The target is a glutaredoxin family protein.

Target sequence: MGHIIFYTQPNCSLCDDAKLQISFAQEDINIKVTEVNIQQDDVLNELYCLSVPVLIDKDTGETIQEGNIDFVTIINFFESKYE

Starting minibinder sequence: HLSPQEQRFFRILKLFIAFLVRVMKKQGHVDKAKIMRFTEQVIRKQLPGMSERGVQDMLSDLEEHANSLQ

The two are predicted to dock like this:
Amino acid sequence: MGHIIFYTQPNCSLCDDAKLQISFAQEDINIKVTEVNIQQDDVLNELYCLSVPVLIDKDTGETIQEGNIDFVTIINFFESKYE
Amino acid sequence: HLSPQEQRFFRILKLFIAFLVRVMKKQGHVDKAKIMRFTEQVIRKQLPGMSERGVQDMLSDLEEHANSLQ
């Protein structure tokens, strides 16, 4: 089972769009999502405020995708690990 | 004239559109413009070599699909 850390923030249209893309990917593949609001941590906000939304593979630390998130990239990322 | 890979992708896009319609109906309205914008963004990112004519033909067919679900 794949595990995504989803770095996001409120009042972010790209982040809202990303939620839909992630949700559709979850219908096709078995992935867990941990949502992290960067505004609750000054270090995370400094790291990601210009980059959100950011999807990280929790198990490896690899960046899956940033900014304009699409379900195809998510599915392909995890399919490449289990083939 | 879509390749086999493009035909599979087209079927996945139909499933994606159906998903968006289902979610938006729960919210009380279906925003077709947003559906088509998301769909176009996915097409252009995943099929960057497709001609503009090809993208627009694909979007036209997918919009008919979206209309059929409302």

Nothing here is measured in a lab: every structure and every effect is a computed prediction.

The first mutant is F19→M/Q46→F. In the starting parent, F19 lies against target S23, F24 and E27, while Q46 hydrogen-bonds to target D70 and T73. The pair is predicted to reduce affinity sharply. No reliable complex emerges, so contacts cannot explain the loss.

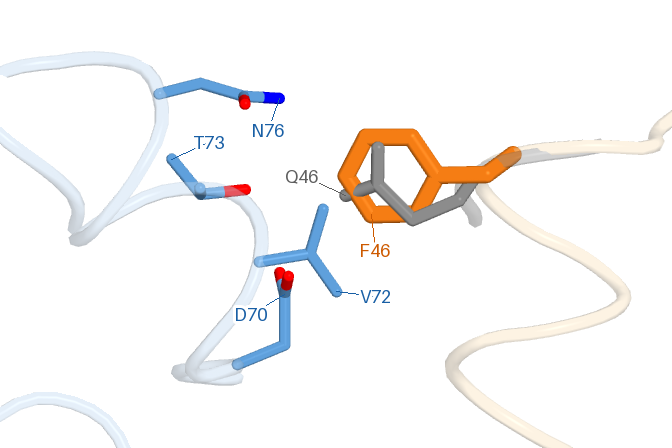
Q46→F beside target D70, V72 and T73, with the old side chain gray, the new one orange and target residues blue. Throughout, dashed lines are the polar contacts of just the one model drawn; the discussion ignores those that don't recur across predictions.

F19→V/K34→F replaces the same ring and the lysine paired with target D17. Modeling suggests much looser binding, with no dependable pose. Losing both aromatic packing and a salt bridge may be responsible.

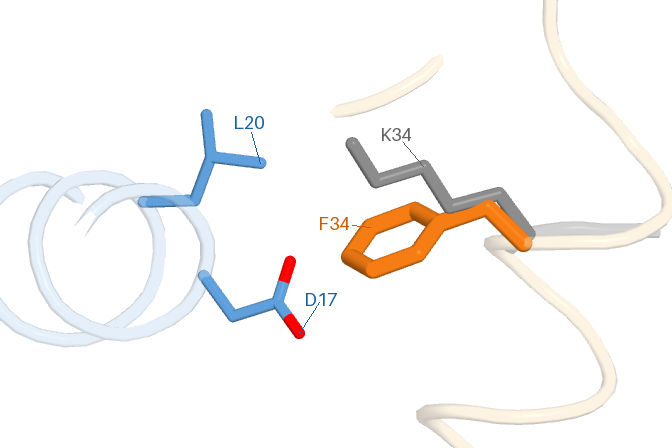
K34→F, overlaid on the parent's pose, near target D17 and L20.

F16→W/V42→K alters two residues touching target F71; F16 also meets target Q21 and F24. This seems to strongly disfavor the predicted complex. Its geometry is uncertain, but extra bulk and charge may suit this aromatic patch poorly.

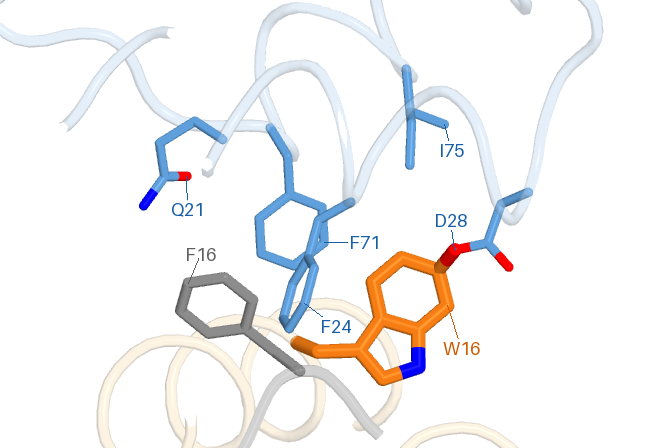
F16→W among target Q21, F24 and F71.

L13→R/F38→L changes a leucine grazing target F71 and a ring resting on target D17 and L20. Predicted affinity falls far below the parent's. The binder cannot be placed with confidence, leaving the cause open.

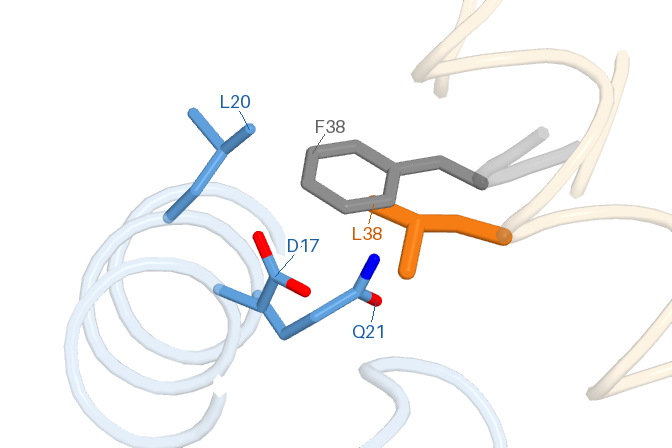
F38→L near target D17, L20 and Q21.

In L15→R/K45→I, the old leucine touches target F24, and the old lysine bonds to target D70 and the N68 backbone. The modeled complex suggests tighter binding, and this mutant becomes the parent. R15 keeps the packing and adds a salt bridge to target D28, while I45 rests on target N68 and D70. Elsewhere, binder L13, Q41 and V42 gain contacts and K34 loses its bridge, so the benefit may be spread around.

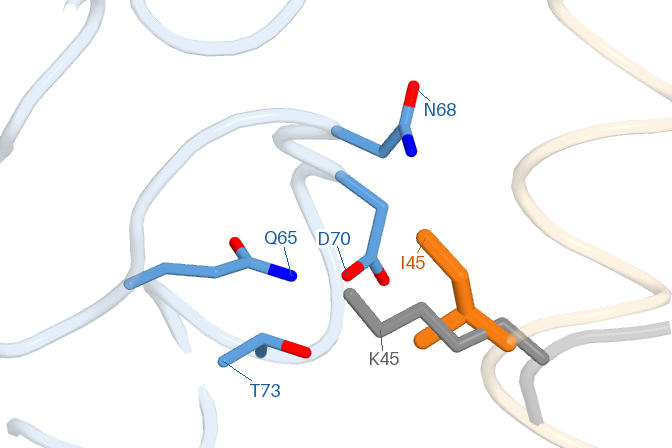
K45→I beside target N68 and D70.

I12→L/Q46→H changes a contact with target F71 and the hydrogen-bond partner of target D70 and T73. It seems to favor complex formation in the model and is carried forward. L12 reaches target F24 as well as F71, and H46 keeps both hydrogen bonds while packing against target D70, V72 and T73. Binder K34 regains its bridge, though Q41, V42 and I45 lose contacts. A closer fit at either substituted site could explain the gain.

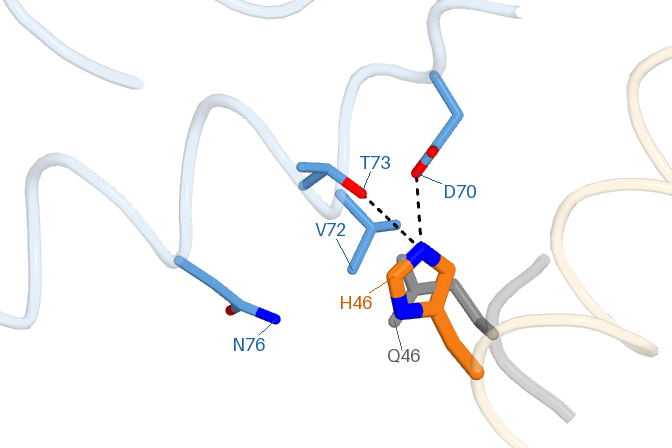
Q46→H beside target D70, V72 and T73.

F19→S/L20→K replaces the ring over target S23, F24 and E27 and the leucine touching the target's own L20. A large drop in affinity is predicted. No trustworthy pose results, plausibly because polar side chains cannot replace this hydrophobic cover.

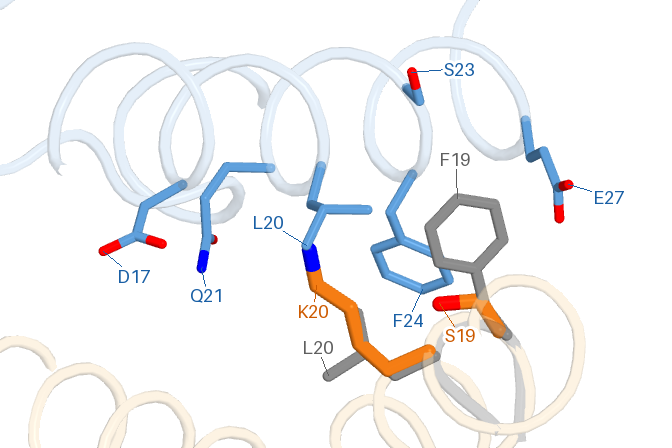
F19→S/L20→K, overlaid on the parent's pose, near target L20, S23, F24 and E27.

In F9→W/K34→N, the original residues contact target V72 and D17, respectively. Modeled binding is much looser. W9 still touches target V72, but N34 has no lasting partner, so the missing salt bridge probably contributes.

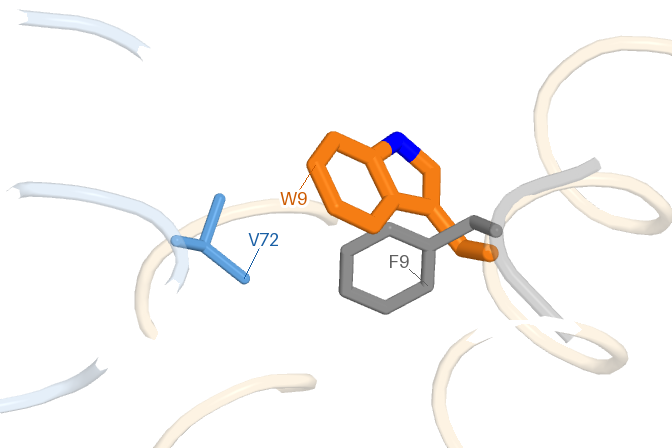
F9→W next to target V72.

F9→W/F19→Y modifies the rings facing target V72 and target S23, F24 and E27. Relative to the parent, it seems to disfavor the predicted complex. W9 adds a contact with target N76, and Y19 keeps its packing while hydrogen-bonding to target S23. These added contacts do not explain the decline.

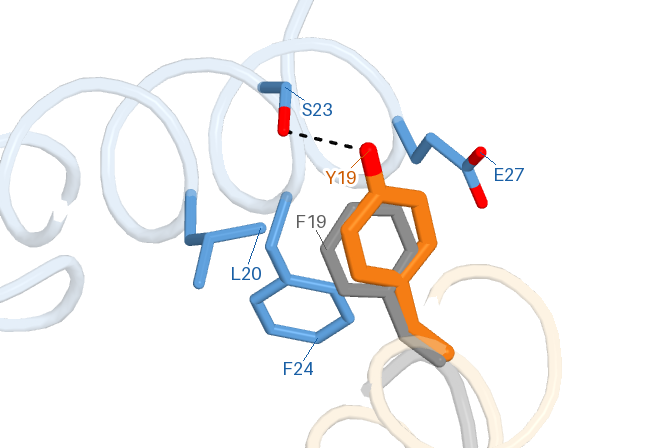
F19→Y against target S23, F24 and E27.

L13→A/K34→R involves a leucine now resting on target F71 and the lysine bridging to target D17. It is predicted to reduce affinity. R34 keeps the bridge while A13 loses its hold, which points toward lost hydrophobic packing.

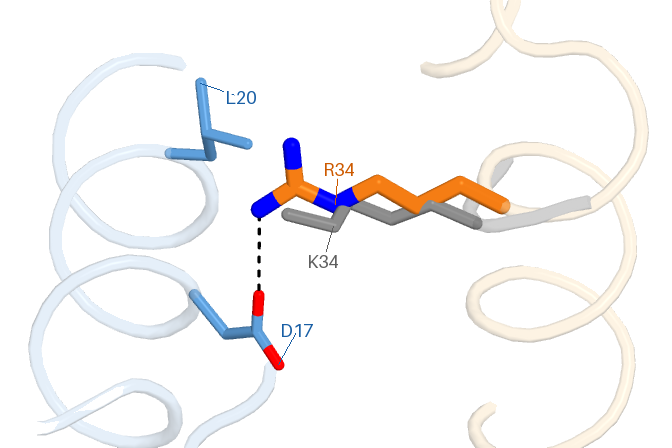
K34→R near target D17 and L20.

L20→F/K34→G changes the partners of target L20 and D17. The modeled complex suggests far weaker binding. F20 still meets target L20, but G34 has no stable contact, and binder L13 and F38 lose their packing. New contacts from binder L12, F19 and V23 apparently cannot compensate, and glycine may also destabilize the second helix.

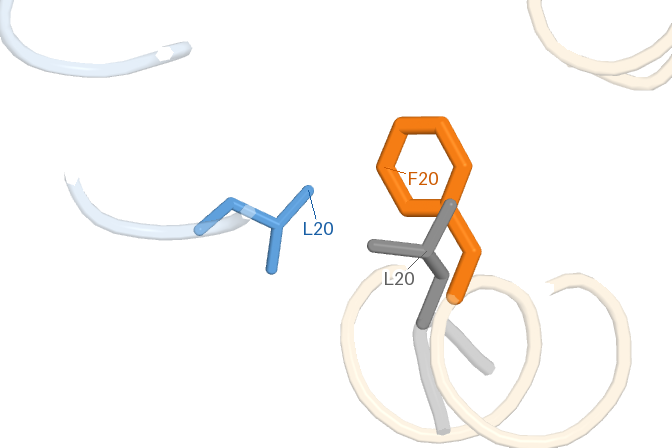
Binder L20→F facing target L20.

In Q41→H/H46→Y, the glutamine only brushes target N68 and I69, whereas the histidine bonds to target D70 and T73. Complex formation is predicted to be less favorable. H41 stays marginal, Y46 touches only target V72, and binder L13 slips off target F71. Tyrosine is probably too long to reproduce the histidine's hydrogen bonds.

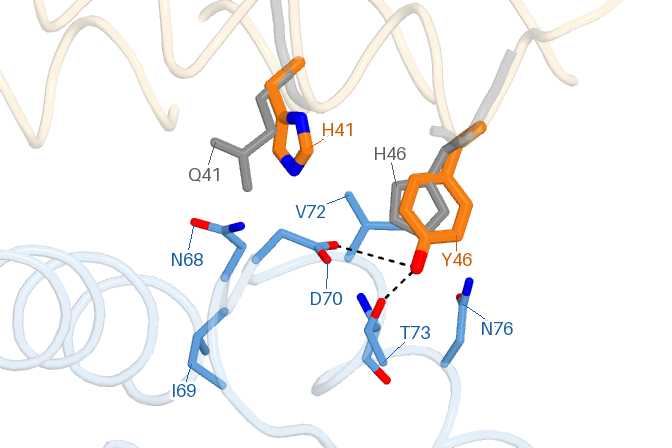
Q41→H/H46→Y near target N68, D70, V72 and T73.

F9→I/I45→K replaces the ring on target V72 and an isoleucine that now scarcely reaches target D70. It is predicted to enhance affinity and becomes the parent. I9 retains the packing, K45 restores the bridge to target D70, and binder R8 engages target N76 and E79. These polar links may outweigh the contacts lost between L12 and target F24 and between V42 and target F71.

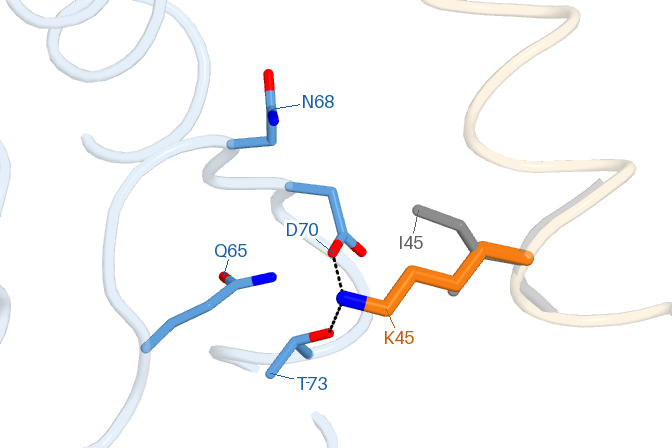
I45→K beside target N68 and D70.

L20→F/K45→R enlarges the residues contacting target L20 and D70. Modeling suggests looser binding. Both contacts persist, R45 adds a hydrogen bond to the target N68 backbone, and binder F19 and V23 reach target L20, so the contacts offer no clear cause.

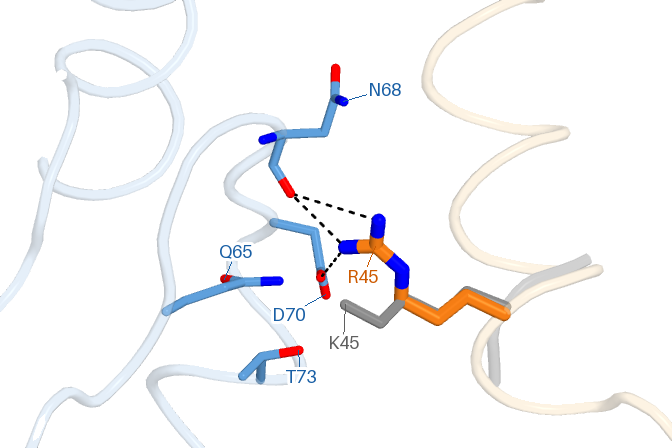
K45→R beside target N68 and D70.

L12→M/F19→V changes the leucine on target F71 and the ring spanning target S23, F24 and E27. It seems to strongly disfavor the modeled complex. M12 adds target I75, but V19 retains only target F24. Valine is likely too short to cover this stretch of helix.

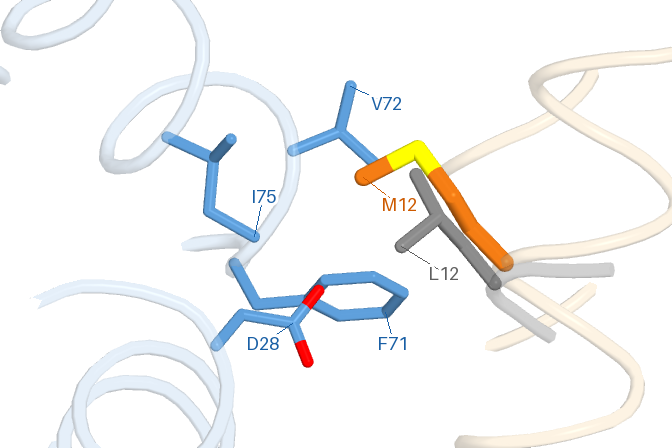
L12→M near target F71 and I75.

In F38→M/K45→R, the old ring lies on target D17 and L20, and the lysine pairs with target D70. Affinity is predicted to be about the same, and the parent stays. Both replacements keep those contacts, with M38 adding target Q21 and R45 the target N68 backbone. Similar chemistry probably lets each fill the same role.

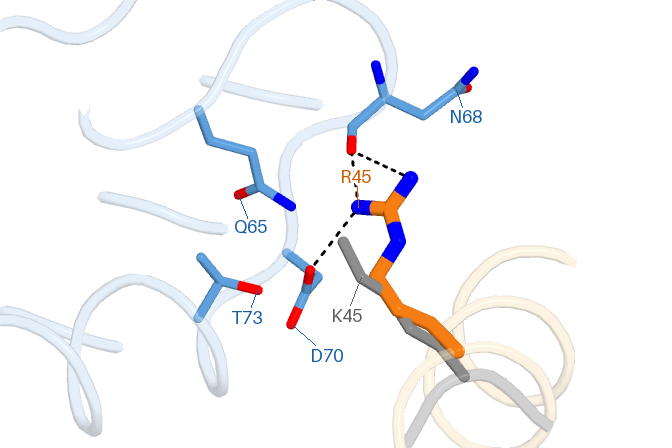
K45→R among target Q65, N68, D70 and T73.

R15→L/K34→R alters the salt-bridge partners of target D28 and D17. Modeled binding is essentially unchanged, and the parent is retained. L15 loses its bridge but still covers target F24, while R34 keeps the pairing with target D17. The bridge to target D28 therefore looks dispensable.

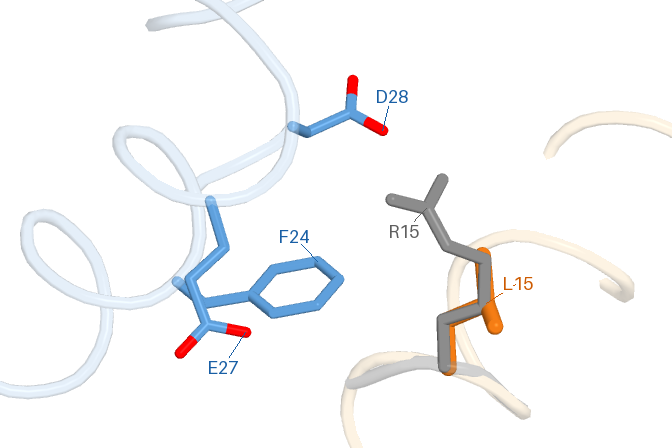
R15→L near target F24, E27 and D28.

The best design is the F9→I/I45→K mutant, predicted to bind far better than the start, with a confidently modeled interface. Since position 45 returns to lysine, its net substitutions are F9→I/I12→L/L15→R/Q46→H.

Final sequence: HLSPQEQRIFRLLKRFIAFLVRVMKKQGHVDKAKIMRFTEQVIRKHLPGMSERGVQDMLSDLEEHANSLQ

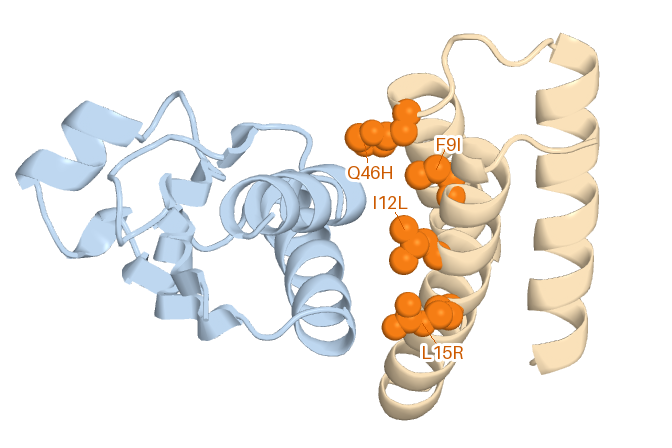
The final complex, with the target pale blue, the binder pale orange and side chains that differ from the start as orange spheres.

The predictions favor a hydrophobic center ringed by polar partners, although paired substitutions make each position's role an inference. On the binder's first helix, L12, L13 and F16 cover target F71, F16 and F19 cover target F24, and I9 suffices for target V72. Target L20 is met by leucine at binder position 20 and phenylalanine, or perhaps methionine, at 38.

Around this center, binder R8, R22, K34 and K45 pair with target E79, E27, D17 and D70, respectively. Arginine appears tolerable at 34 and 45, and either leucine or arginine at 15. Histidine at 46 combines packing with hydrogen bonds to target D70 and T73. The modeled results argue against replacing binder F19, removing the positive charge at 34, giving up leucine at 13 or 20, introducing tryptophan at 9 or 16, or placing phenylalanine or tyrosine at 46.